# Nanobody substitutions against dynein light chain

The site on dynein light chain posed a problem of charge and shape. Much of it was helical surface crowded with acidic side chains, bordered by strand and loop residues. Such groups are well solvated, so a binder has to repay the cost of displacing their water. The structures and binding changes described here were computed, and none was measured at the bench.

Target sequence: MASAMPPAENMPEKKEKLEPQIKSVDMSEDMQAEAIEVAQEAMEKNTIEKDIAQHIKREFDQRKGATWHCIVGRNFGSFVTHETKHFIYFYLGHVAILLFKTQ

Starting nanobody: QVQLVESGGGLVQPGGSLRLSCAASGSTSAISRMGWYRQAPGEQRESVASMGSSGLERYADSVKGRFTISRDNAKNTVALQMNSLKPEDTAVYYCHAKRLRRSKLYDYWGQGTQVTVSS

A model of the two together, with the target as the first chain:
């Protein structure tokens, strides 16, 4: 671990790993942070986009209740209806991640 | 504006156990990951263990099976149970938190607590 390590004081972090780029969101910041963490783990553990999506969907169903949907890819359009406050669309690197809840 | 306060460091014999605790205060909403790093003299700081707000755990290979991380999201605290301690675990242990704000992740650090494993 090379050092971008700061002395102690916090500055706005510029980059470390794949920084999220949130493109569209209707979701609390706590849940956004959760979604990004789960997605980063999914991408560390999986290489195939559908396996990444499955990992994220299953974690959210388990922890937040059904029913979540997740799409992972590079070049896609989307238009969905979602439960209020349960939608996020973001990039990690060049991979787009759409996560939303219905019911 | 997140302050992290560690406790629980000290001197312990090889094979012993120690529990570190850390509490976050201040602007603590959207803390995505909390955990522990350590730094021995002359070494670079390294990740030891961390837990995301959803409960996803990460461990360094060198501590798997010996250390257990736990997190209380309501109290914004994280603890590290360190068992079967070895001299190579000697280091300053730093509490760490990542917080999301306005689509960016920020890192926050405690001041560190010394752990010494020695006869």

Numbering runs sequentially along each chain rather than following an antibody scheme. Every substitution was made in the binder, on the current lead, which at first was the starting nanobody.

## 1. Leu100Ile

Leu100, in CDR3, lay against target Gln32, Ala33 and Ile36. The predicted consequence of Leu100Ile was preserved binding, and the lead stood. In a shifted pose, isoleucine gave up Ile36 and reached target Ile22 and Glu29, apparently an even trade.

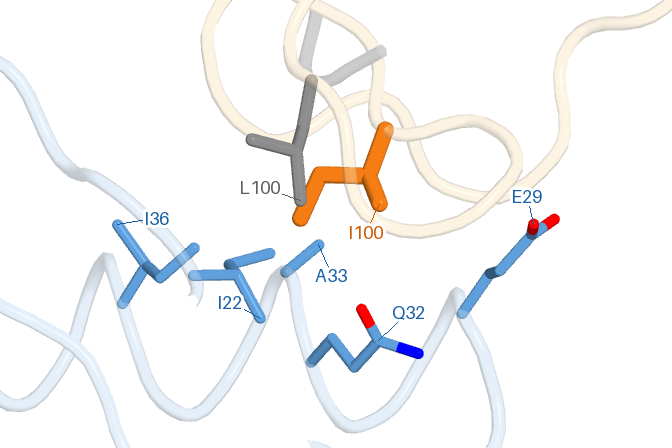
Leu100Ile near target Ile22, Gln32, Ala33 and Ile36, with the old side chain gray, the new one orange and target residues blue. These views use one predicted model apiece and draw its polar contacts as dashes; only those that persist from model to model count as bonds in the text.

## 2. Tyr108Asp

Tyr108, in CDR3, rested on target Asn10. Adding Tyr108Asp was expected to make binding weaker, and it was dropped. No reliable pose emerged, though losing a ring and bringing negative charge to an acidic target were plausible costs.

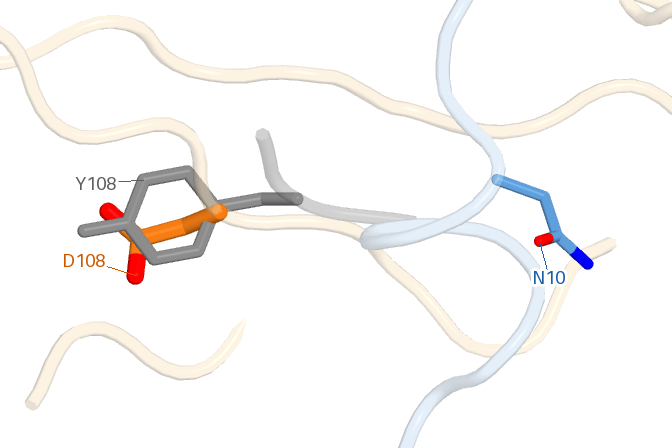
Tyr108Asp beside target Asn10.

## 3. Leu100Phe and Ser103Glu

Leu100 touched target Gln32, Ala33 and Ile36, while Ser103, also in CDR3, touched target Ile22. According to the prediction, Leu100Phe with Ser103Glu left the binder no better or worse at holding the target, so neither was kept. Phenylalanine retained leucine's partners and added Ile22, which glutamate also met. Position 100 seemed to accept several hydrophobic shapes.

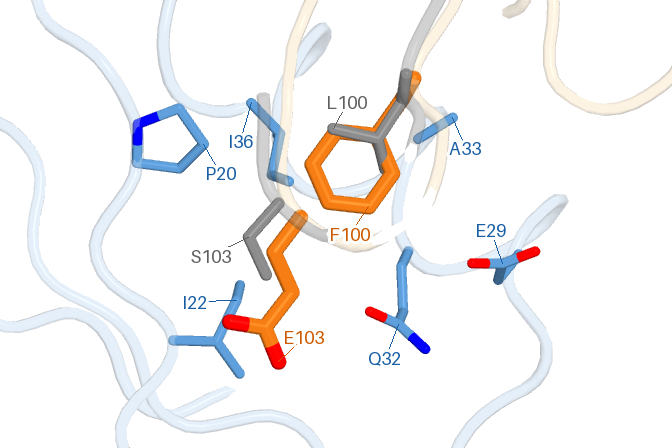
Leu100Phe and Ser103Glu near target Ile22, Gln32, Ala33 and Ile36.

## 4. Leu56Phe and Arg102Asn

Leu56, in CDR2, leaned on target Glu41, and Arg102, in CDR3, grazed target Glu29. Compared with the current lead, Leu56Phe with Arg102Asn produced far tighter predicted binding and became the new lead. The pose moved, the ring spread across target Glu41, Glu44 and Lys45, and Asn102 formed a backbone hydrogen bond with Glu29. The ring may have suited the aliphatic stems of those charged residues, but neither substitution was tested alone.

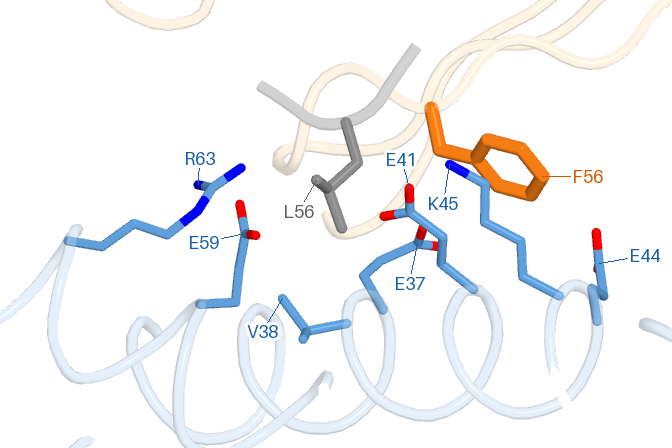
Leu56Phe near target Glu41, Glu44 and Lys45.

## 5. Ser53Tyr

Ser53, in CDR2, only brushed target Glu34, Glu37 and Arg63. The binder carrying Ser53Tyr underperformed the current lead in modelled binding and was set aside. Tyrosine settled on Glu34, but the pose shifted, parting binder Ser32 from Glu37 and binder Phe56 from target Glu44. The ring was probably too bulky here.

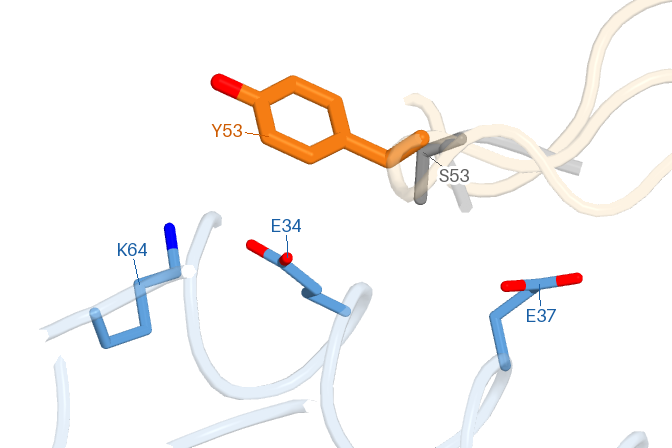
Ser53Tyr near target Glu34 and Glu37.

## 6. Ser32Leu, Phe56Tyr and Ser103Lys

Ser32, in CDR1, contacted target Glu37; Phe56 covered target Glu41, Glu44 and Lys45; and Ser103 met target Ile22. The computed consequence of Ser32Leu, Phe56Tyr and Ser103Lys was strengthened binding, and all three were carried forward.

Leu32 reached target Ala33, Ile36 and Glu37, Tyr56 kept the ring's contacts while hydrogen-bonding to Glu44, and Lys103 stayed on Ile22. As the pose adjusted, binder Ser54 gained a hydrogen bond to Glu37 and binder Arg33 lost its packing there. Extra buried surface, the hydroxyl and the positive charge could each have helped.

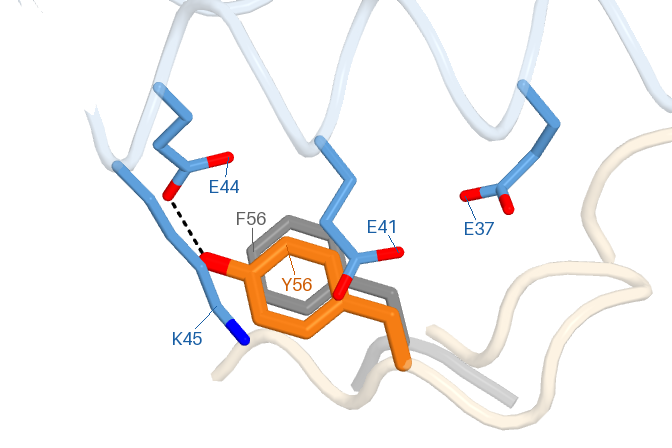
Phe56Tyr near target Glu41, Glu44 and Lys45.

## 7. Ser53Val

Ser53 made only glancing contact with target Glu34 and Glu37. Adding Ser53Val was predicted to make binding tighter, and this design took the lead. Valine nestled against both glutamates, suggesting that a compact branched group fitted where tyrosine had not. In the new pose, binder Arg33 packed on Glu37 again and framework Arg45 reached target Met11. Binder Ser54 lost hydrogen bonds to target Glu37 and Glu41, and Leu100 left target Ala33.

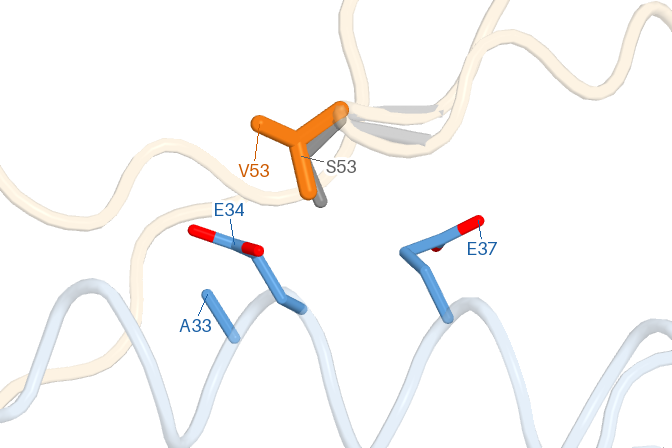
Ser53Val near target Ala33, Glu34 and Glu37, with the old binder laid onto the new pose.

## 8. Tyr56Arg and Lys103Ala

Tyr56 lay on target Glu41 and Glu44, hydrogen-bonding to the latter, and Lys103 touched target Ile22. According to the prediction, Tyr56Arg with Lys103Ala made the binder worse at holding the target, and both were discarded. Alanine still met Ile22, but arginine lost Glu44 and sat near target Lys45. Repulsion there may have contributed, despite the site's overall acidity.

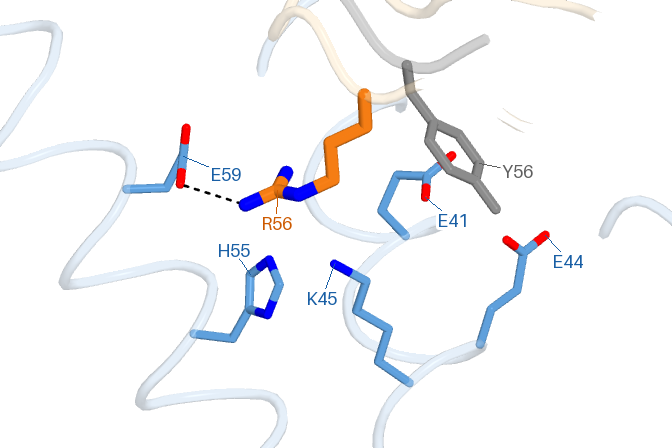
Tyr56Arg near target Glu41, Glu44 and Lys45.

## 9. Arg33Ala and Ser54Asp

Arg33, in CDR1, formed a salt bridge with target Glu37, and Ser54, in CDR2, made a backbone hydrogen bond with target Arg63. Against the current lead, Arg33Ala with Ser54Asp produced far looser predicted binding and was rejected. The complex could not be modelled confidently. Removing a cation and adding an anion beside the glutamates probably both hurt.

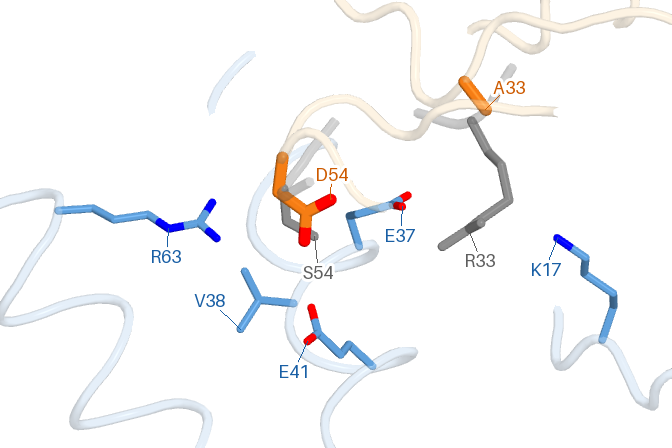
Arg33Ala and Ser54Asp near target Glu37, Glu41 and Arg63.

## 10. Val53Thr, Ser54Gly and Arg101Ser

Val53 sat on target Glu34 and Glu37, Ser54 bonded with target Arg63, and Arg101, in CDR3, skimmed target Glu29. The binder carrying Val53Thr, Ser54Gly and Arg101Ser fell short of the current lead in computed binding and was not kept. Threonine hydrogen-bonded to Glu37 and Arg63, but Gly54 lost the backbone bond and Ser101 remained marginal. Binder Arg33 also lost its packing on Glu37. The new polar contacts apparently did not cover the losses.

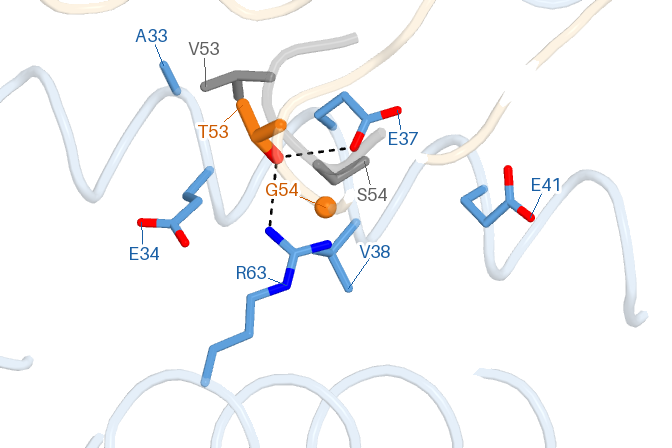
Val53Thr and Ser54Gly near target Glu34, Glu37 and Arg63.

## 11. Ser54Asn, Tyr56Leu and Leu105Ser

Ser54 bonded with target Arg63, Tyr56 engaged target Glu41 and Glu44, and Leu105, in CDR3, rested on target Pro20. The predicted consequence of Ser54Asn, Tyr56Leu and Leu105Ser was weakened binding, leaving the lead unchanged. Asn54 hydrogen-bonded with target Glu34, Glu37 and Arg63, and Ser105 with target Glu19, but Leu56 no longer reached Glu44 and the Pro20 contact vanished. Hydrogen bonds that merely replace water may have been poor payment for lost packing.

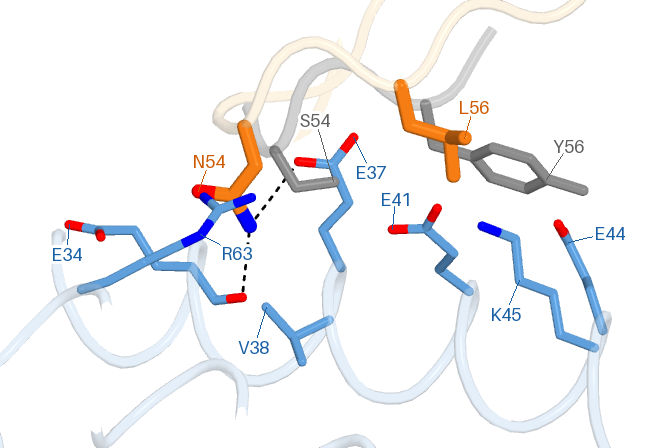
Ser54Asn and Tyr56Leu near target Glu34, Glu37, Glu41, Glu44 and Arg63.

## 12. Ala30Val and Ser50Gly

Ala30, in CDR1, sat against target Glu29 and made a backbone hydrogen bond with target Asp30; Ser50, in CDR2, had no steady partner. Adding Ala30Val and Ser50Gly was expected to make binding much weaker, and both were dropped. Valine kept Glu29 but lost the Asp30 bond, and the shifted pose broke binder Arg33's salt bridge to target Glu37. Crowding by valine was a likely cause, although glycine could have loosened CDR2.

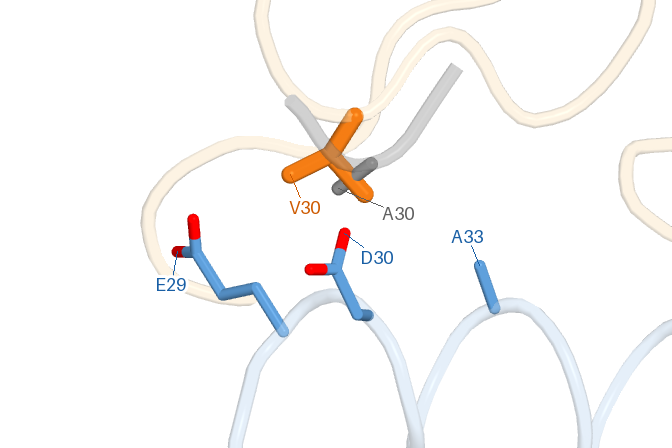
Ala30Val near target Glu29, Asp30 and Ala33.

## 13. Leu105Tyr

Leu105 lay on target Pro20. According to the prediction, Leu105Tyr left the binder's hold about the same, so leucine stayed. Tyrosine added target Glu19 and Ile36 and hydrogen-bonded to the Pro20 backbone. These gains were perhaps offset as binder Asp107 approached the like-charged Glu19 and binder Arg45 left target Met11.

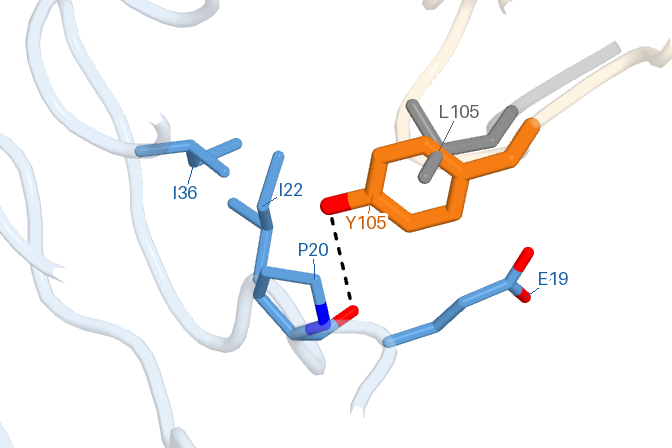
Leu105Tyr near target Glu19, Pro20 and Ile36.

## 14. Val53Pro and Tyr56Arg

Val53 contacted target Glu34 and Glu37, and Tyr56 contacted target Glu41 and Glu44. Relative to the current lead, Val53Pro with Tyr56Arg produced far looser modelled binding and was rejected. Proline kept only Glu37. Arginine formed salt bridges with target Glu41 and Glu59, but again lost Glu44 and neighboured a positive residue, this time target Arg63. Proline may also have distorted the loop.

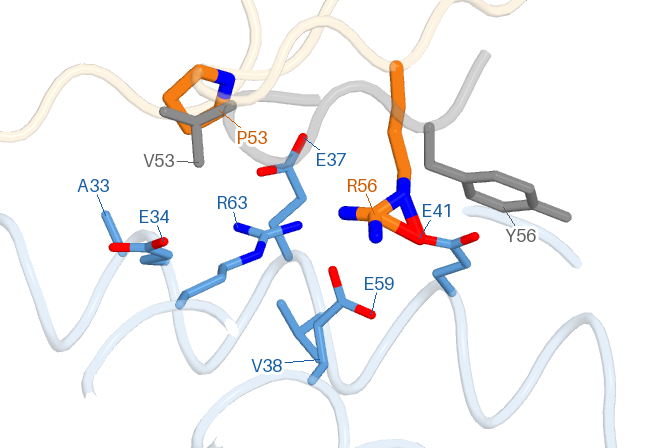
Val53Pro and Tyr56Arg near target Glu34, Glu37, Glu41, Glu59 and Arg63.

## 15. Ala30Leu

Ala30 met target Glu29 and, through a backbone bond, target Asp30. The binder carrying Ala30Leu greatly underperformed the current lead in predicted binding and was discarded. No trustworthy pose was found, but this lone substitution suggested there was little room beyond a methyl group.

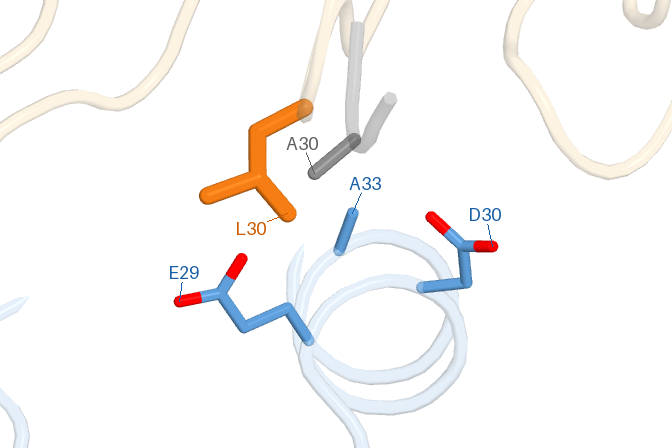
Ala30Leu near target Glu29, Asp30 and Ala33.

## 16. Ala30Phe

The same alanine, beside target Glu29 and Asp30, was exchanged for an aromatic residue. The computed consequence of Ala30Phe was greatly weakened binding, and alanine stayed. The pose was again uncertain, consistent with bulk obstructing CDR1's approach to the helix.

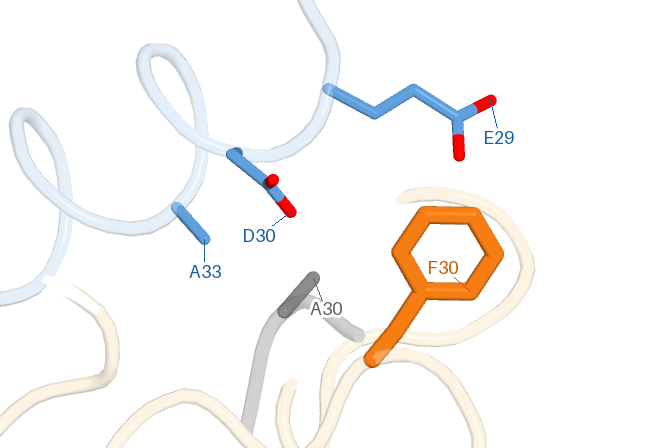
Ala30Phe near target Glu29, Asp30 and Ala33.

## 17. Ala30Phe, Val53Tyr and Arg58Asn

Ala30 adjoined target Glu29 and Asp30, Val53 lay on target Glu34 and Glu37, and Arg58, in CDR2, formed a salt bridge with target Glu44. Adding Ala30Phe, Val53Tyr and Arg58Asn was predicted to make binding far weaker, and none was kept. No dependable pose resulted. Ala30Phe alone had done similar damage, so the effect of losing Arg58 remained unknown.

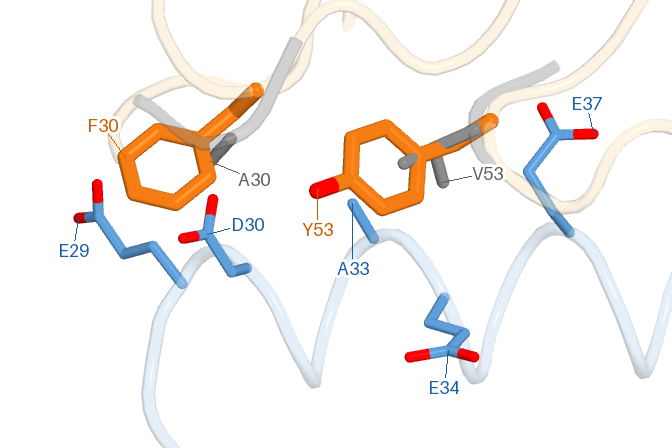
Ala30Phe and Val53Tyr near target Glu29, Asp30, Glu34 and Glu37.

## 18. Leu32Tyr and Leu100Arg

Leu32 touched target Ala33 and Glu37, and Leu100 touched target Ile22 and Gln32. According to the prediction, Leu32Tyr with Leu100Arg made the binder much worse at holding the target, and the lead stood. Without a credible pose the cause was unclear; the ring may have crowded the helix, or arginine may have buried a charge in a hydrophobic patch.

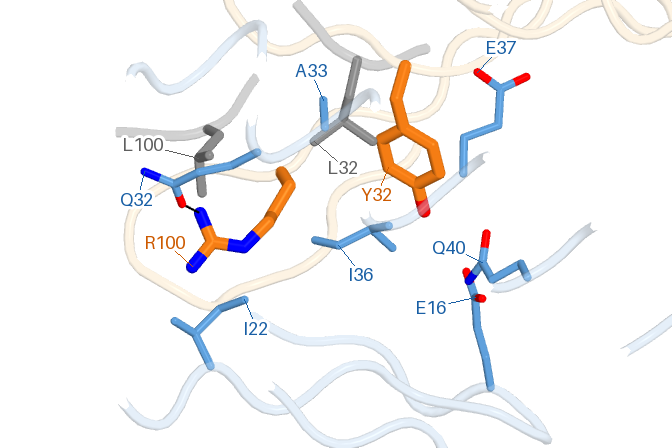
Leu32Tyr and Leu100Arg near target Ile22, Gln32, Ala33 and Glu37.

## 19. Ala30Tyr, Arg33Pro and Arg58Tyr

Ala30 sat by target Glu29 and Asp30, while Arg33 and Arg58 paired with target Glu37 and Glu44, respectively. Compared with the current lead, Ala30Tyr, Arg33Pro and Arg58Tyr produced far looser predicted binding and were dropped. The pose could not be assigned with confidence. Bulk at position 30 and removal of the salt-bridging arginines were both plausible causes.

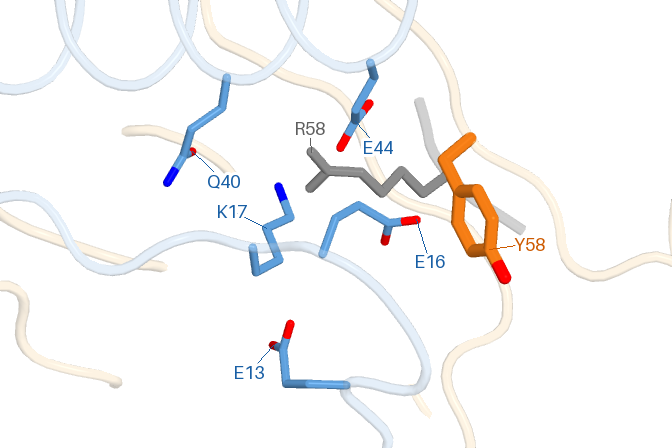
Arg58Tyr near target Gln40 and Glu44.

## What the predictions favored

Design 7 was the best overall, carrying Ser32Leu, Ser53Val, Leu56Tyr, Arg102Asn and Ser103Lys. Its interface was confidently modelled, and its predicted binding far exceeded the starting nanobody's.

Final sequence: QVQLVESGGGLVQPGGSLRLSCAASGSTSAILRMGWYRQAPGEQRESVASMGVSGYERYADSVKGRFTISRDNAKNTVALQMNSLKPEDTAVYYCHAKRLRNKKLYDYWGQGTQVTVSS

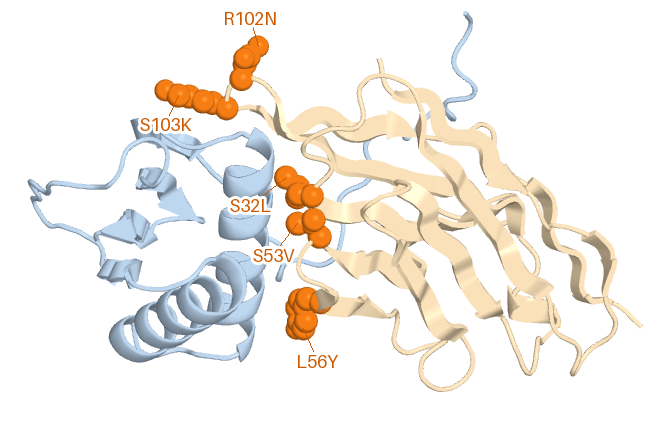
The final complex, with the target pale blue, the binder pale orange and side chains that differ from the start as orange spheres.

The predictions favored a binder that packed closely along the acidic helix: alanine at position 30, leucine at 32, compact valine at 53 and tyrosine at 56, whose hydroxyl could reach target Glu44. Binder Ser54 and Asn102 supplied backbone hydrogen bonds, while Arg33, Arg58 and Lys98 paired with target Glu37, Glu44 and Glu19. Binder positions 100 and 105 tolerated other hydrophobic or aromatic side chains without gain.

The predictions most clearly disfavored enlarging binder position 30, tyrosine at 53 and aspartate at 108. Designs that put arginine at 56, removed Arg33 or Arg58, or traded packing for hydrogen bonds also fared worse, although those changes always came with others.